User: Here is the target, a 1,4-dihydroxy-2-naphthoyl-CoA hydrolase from Planctomycetota: MSEPTGNAPFKTQRLVEFHDTDMAGIMHFASFFHYMESAEHEMIRSLGFSVHTEHEGQKLSFPRVSVSCDFHSPARSEDILDIAIRVTKIGTSSVSYDFRFTCEGREVATGAITAVCCSVTPGEPIAAVPLPSDIVEKLKTYAA

And the starting nanobody, numbered sequentially rather than by an antibody scheme: EVQLVESGGGLVQAGGSLRLSCVASGIILEDRMSAWYRQPPGNERDWVATIYKKKIRYADSVKGRFTVSRDNAKNTLYLQMNSLEPEDTATYYCWDHKEQIWGQGTLVTVSS

Where does it sit?

Advisor: Mainly on target strands carrying Q13, R14, L15, E78 and I80. The binder's M33 in CDR1 lies against Q13, R14, L15 and I80. In CDR2, T50, Y52, K53, K55 and R57 cover target Q13, L15, E78, I80 and E104. Framework W47 meets target Q13, while H97 and Q100 in CDR3 reach target R14 and E42 respectively. All structures and binding changes here are computed, not measured.

User: Does R57I do anything to binding?

Advisor: Yes, it is predicted to weaken it. Arginine rests against target I80 and E104, while isoleucine keeps only I80. Binder W47 gains a hydrogen bond to target Q13, apparently without compensating. A long, positive side chain probably suits this acidic neighbourhood better.

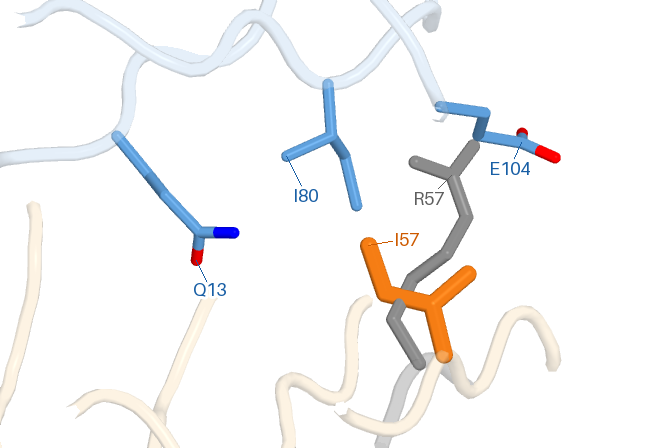
R57I near target Q13, I80 and E104, with the old side chain gray, the new one orange and target residues blue. Dashes in these pictures mark polar contacts in a single prediction; some don't hold up in repeat predictions, and the text doesn't count them.

User: How would you categorise Y52D: affinity-enhancing, reducing or neutral?

Advisor: Strongly affinity-reducing, in the prediction. This CDR2 tyrosine packs against target L15 and E78 and hydrogen-bonds to E78. With aspartate, no reliable pose emerges. Losing the ring and bringing a negative charge toward E78 could both contribute.

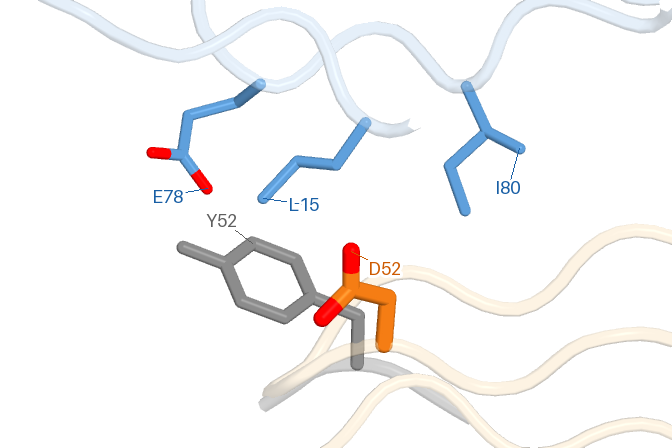
Y52D beside target L15, E78 and I80.

User: Characterise the effect of Y52E+K53I.

Advisor: Very unfavourable: modelled binding suffers badly. The pair removes both the tyrosine's contacts and K53's salt bridge to target E78, and adds an acid nearby. The variant cannot be placed with confidence, and neither mutation's share is separable.

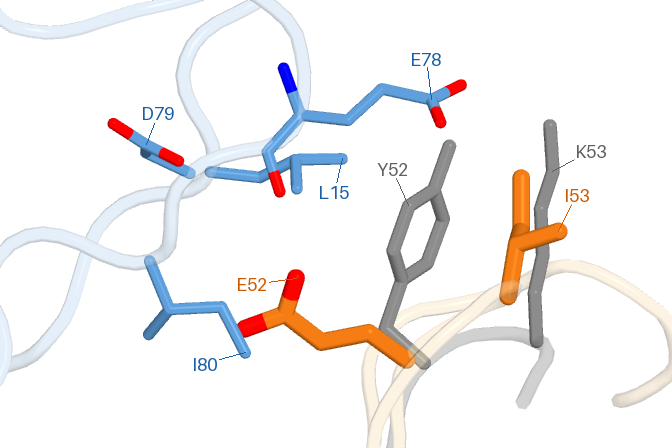
Y52E+K53I laid onto the earlier design's pose, near target L15, E78, D79 and I80.

User: Does T50N+Y52F show enhanced affinity over the best design so far?

Advisor: No, predicted affinity is diminished, and the pose is uncertain. T50 hydrogen-bonds to target Q13, and asparagine has a different reach. Phenylalanine lacks the hydroxyl that bonds to target E78, though keeping the ring may explain why the drop is milder than with Y52D.

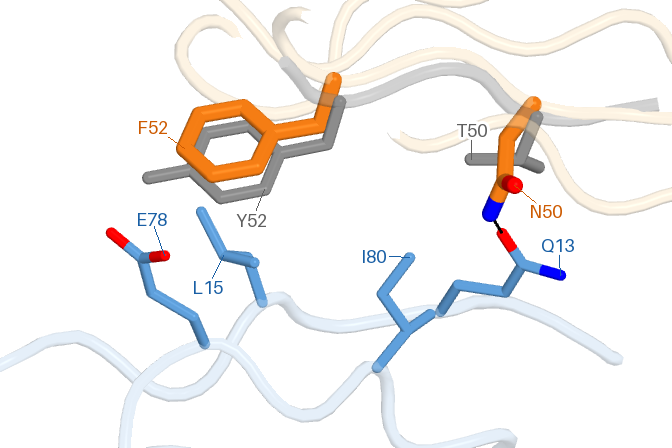
T50N+Y52F near target Q13, L15, E78 and I80.

User: Is Y52K+K55L an upgrade?

Advisor: No, a large predicted downgrade, with no dependable pose. Lysine might seem a match for target E78, but it gives up the ring lying on L15. Leucine's side chain also cannot donate a hydrogen bond like the one from K55 to the E78 backbone.

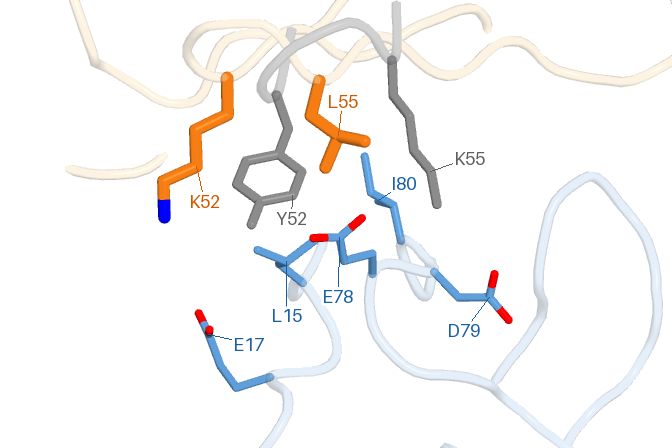
Y52K+K55L near target L15, E78, D79 and I80.

User: Give me a call on Y52K+K55R: keep, cut or indifferent?

Advisor: Cut; computed binding is far worse, and the placement is again unreliable. Arginine preserves the charge and hydrogen-bond donor at 55, yet the variant fares as poorly. That casts suspicion on the shared Y52K, without isolating it.

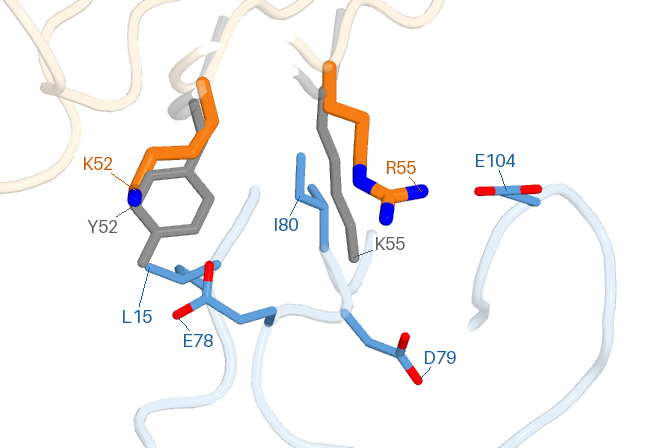
Y52K+K55R near target L15, E78, I80 and E104.

User: Does Y52N+R57K change binding at all?

Advisor: Yes, it is expected to weaken it greatly. Lysine keeps the positive charge by target E104, but asparagine offers little to replace tyrosine's packing on target L15. With no trustworthy pose, their new contacts are unknown.

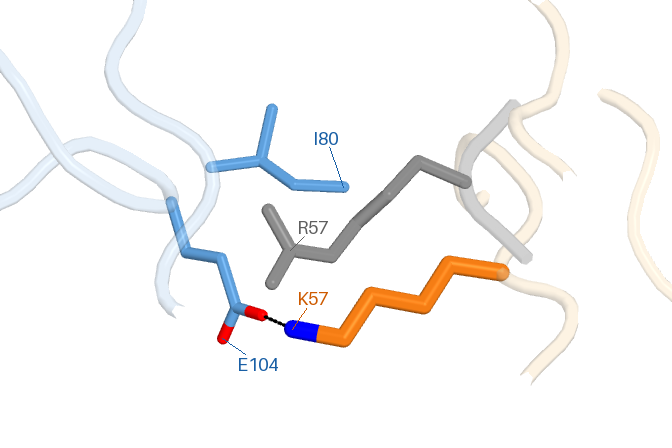
The R57K mutation beside target I80 and E104.

User: Which category does Y52K+R57P fall into?

Advisor: Affinity-reducing, by a wide predicted margin, and without a settled pose. Besides losing the tyrosine, it replaces the arginine lying on target I80 and E104 with proline, which may distort the CDR2 backbone.

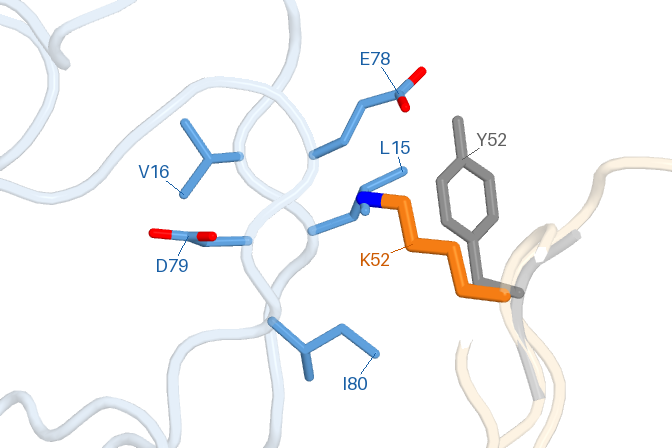
Y52K laid onto the earlier design's pose, near target L15, E78 and I80.

User: How would you describe the effect of T50V+R57Y?

Advisor: Highly unfavourable for modelled binding, even with Y52 intact. Valine has threonine's shape but no hydroxyl for target Q13, and tyrosine removes the positive charge near target E104. No convincing pose remains, so these are inferences from the original contacts.

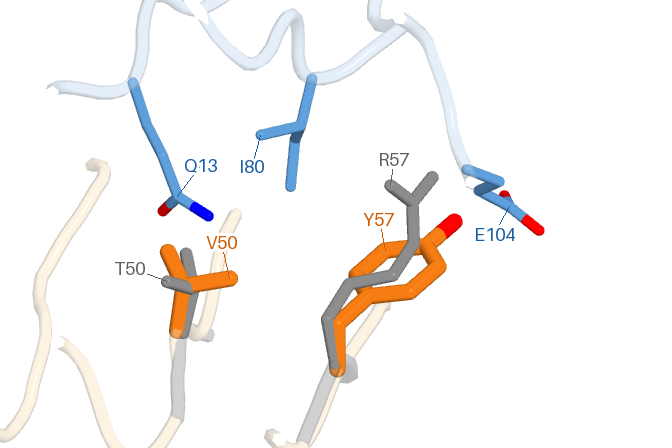
T50V+R57Y laid onto the earlier design's pose, near target Q13, I80 and E104.

User: Is affinity enhanced with T50N+Y52I?

Advisor: No, it is predicted to fall sharply, and the pose is unresolved. T50N+Y52F loses less and differs only at 52, which suggests that a flat ring fits against target L15 and E78 better than a branched aliphatic group.

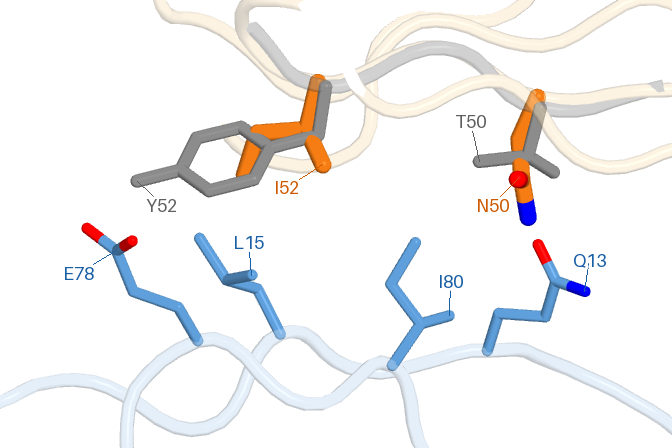
T50N+Y52I laid onto the earlier design's pose, near target Q13, L15, E78 and I80.

User: Would D31G+M33L count as an upgrade?

Advisor: Yes, a predicted upgrade, and it becomes the best design so far. L33 keeps methionine's packing on target L15 and I80 while letting go of Q13 and R14. Position 31 has no stable target contact before or after. Leucine may fit the hydrophobic patch more neatly, or glycine may relax CDR1; neither can be credited alone.

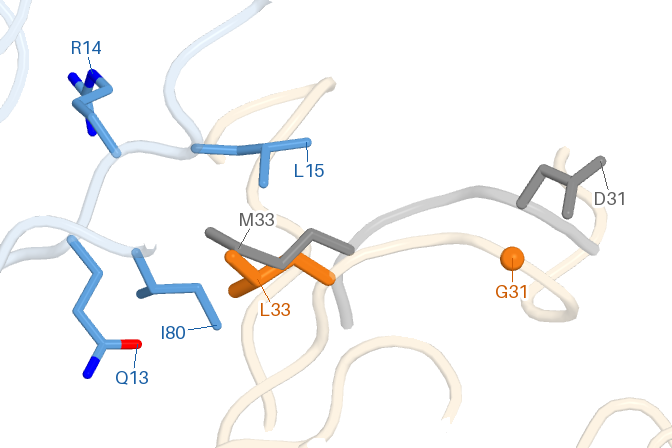
D31G+M33L, with target Q13, R14, L15 and I80.

User: Keep, cut or indifferent on adding L29V?

Advisor: Cut; predicted binding worsens. Neither residue at this CDR1 position holds a contact with the target, yet binder R57 loses its packing on target I80. The effect looks indirect, and the contacts do not show how it arises.

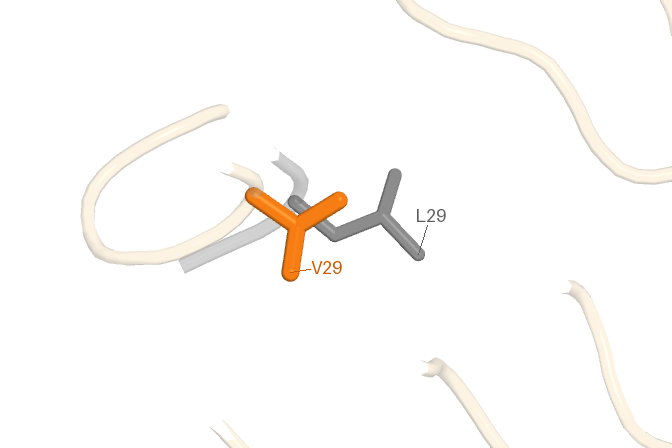
L29V, with no target residue close enough to draw.

User: Does T50K+R57L make any difference to binding?

Advisor: Yes, it weakens modelled binding drastically and leaves the pose in doubt. In the best design so far, T50 packs and hydrogen-bonds with target Q13. R57 touches target I80 and E104, hydrogen-bonds to the I80 backbone and forms a salt bridge with D82. Leucine cannot supply those polar interactions, and lysine may be too long for position 50.

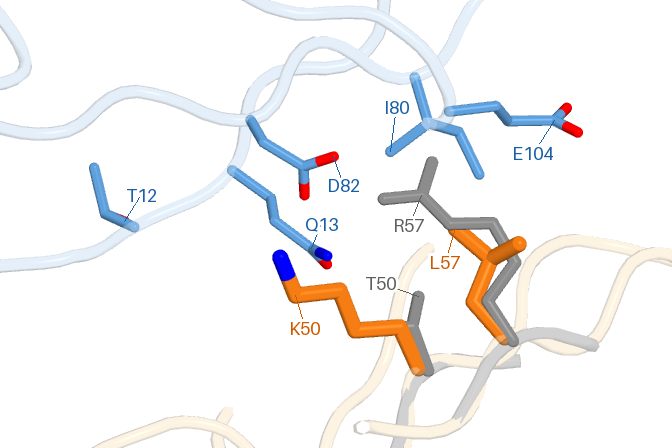
T50K+R57L laid onto the earlier design's pose, near target Q13, I80, D82 and E104.

User: Categorise E30F+H97E.

Advisor: Affinity-enhancing in the prediction, so both mutations carry forward. H97 packs on target R14 and L15 and hydrogen-bonds to the L15 backbone. Glutamate keeps the R14 packing and that bond, and adds a salt bridge to R14. It also loses the L15 packing and sits near the like-charged target E17, while binder R57 loses its backbone bond to I80. The salt bridge plausibly outweighs these costs, though a contribution from CDR1 position 30, which makes no lasting target contact either way, cannot be excluded.

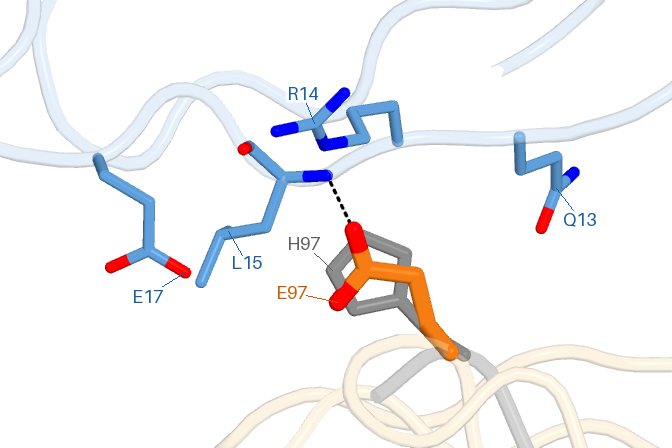
The H97E mutation among target Q13, R14, L15 and E17.

User: What is the effect of T50I+R57L?

Advisor: Very unfavourable: computed binding drops steeply, with no credible pose. These hydrophobic side chains can make neither T50's hydrogen bond to target Q13 nor R57's salt bridge to target D82. Packing alone seems a poor substitute.

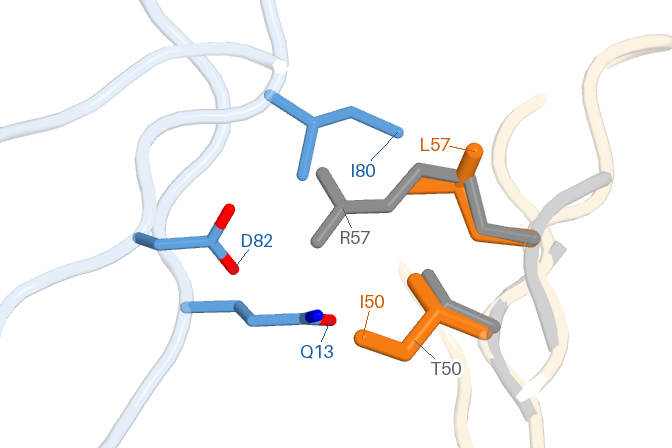
T50I+R57L laid onto the earlier design's pose, near target Q13, I80 and D82.

User: Does K53N+K55N bind more tightly than the best design so far?

Advisor: No, predicted affinity is greatly diminished. K53's salt bridge to target E78 and K55's hydrogen bond to its backbone both disappear. N53 finds no consistent partner, and N55 only grazes target I80. Asparagine probably lacks the length and charge this acidic spot calls for.

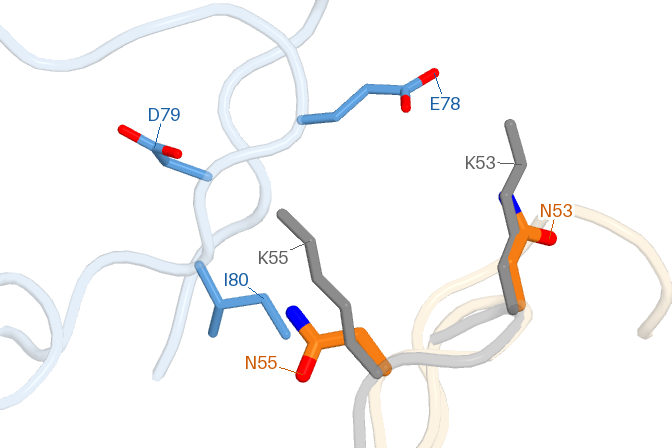
K53N+K55N near target E78, D79 and I80.

User: Is I28D an upgrade?

Advisor: Yes, it is modelled as one, and it is kept. This CDR1 position has no persistent target contact with either side chain, and binder W47 stops packing on target Q13. The contacts do not explain the gain.

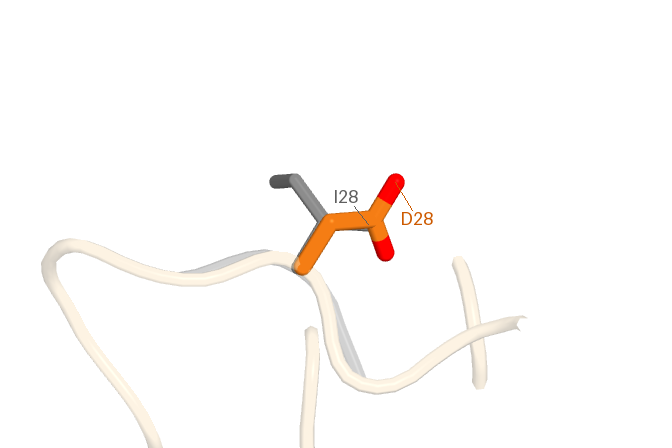
I28D, with no target residue near enough to show.

User: Which design comes out best overall?

Advisor: The one carrying I28D+E30F+D31G+M33L+H97E. It has a confidently modelled interface and is predicted to bind far better than the start: EVQLVESGGGLVQAGGSLRLSCVASGIDLFGRLSAWYRQPPGNERDWVATIYKKKIRYADSVKGRFTVSRDNAKNTLYLQMNSLEPEDTATYYCWDEKEQIWGQGTLVTVSS

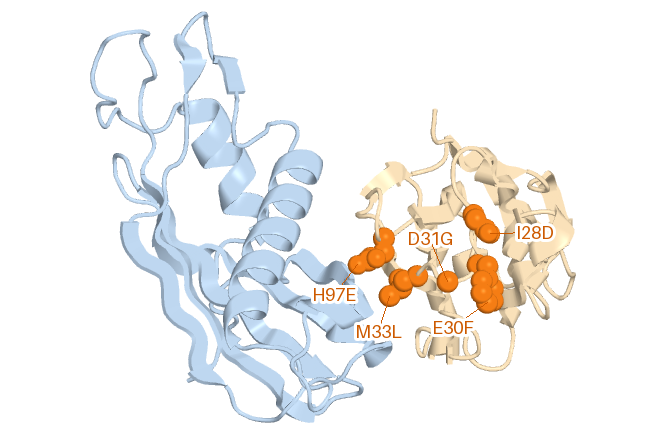
The whole final complex, with the target pale blue, the binder pale orange and side chains that differ from the start as orange spheres.

User: So what does this target want from a binder?

Advisor: The predictions favour a hydrophobic centre with well-matched polar groups around it. Binder L33 covers target L15 and I80, and Y52 supplies a ring for L15 and a hydroxyl for E78. The acidic side favours long, positive side chains: K53 and K55 at target E78, and R57 across I80 to D82. Position 50 appears to suit a small hydrogen-bonding residue facing target Q13, although it never changes alone.

In CDR3, the predictions favour an acid at 97 for target R14, with the caveat that it arrives together with F30. Q100 hydrogen-bonds to target S38 and R45 and packs on E42, but no variant tests it.

They argue against replacing Y52, especially with a non-aromatic residue, and against stripping positive charge from CDR2; every variant that alters that loop fares worse. CDR1 has more room for change, but even positions away from the target, such as 28 and 29, can move predicted binding in either direction.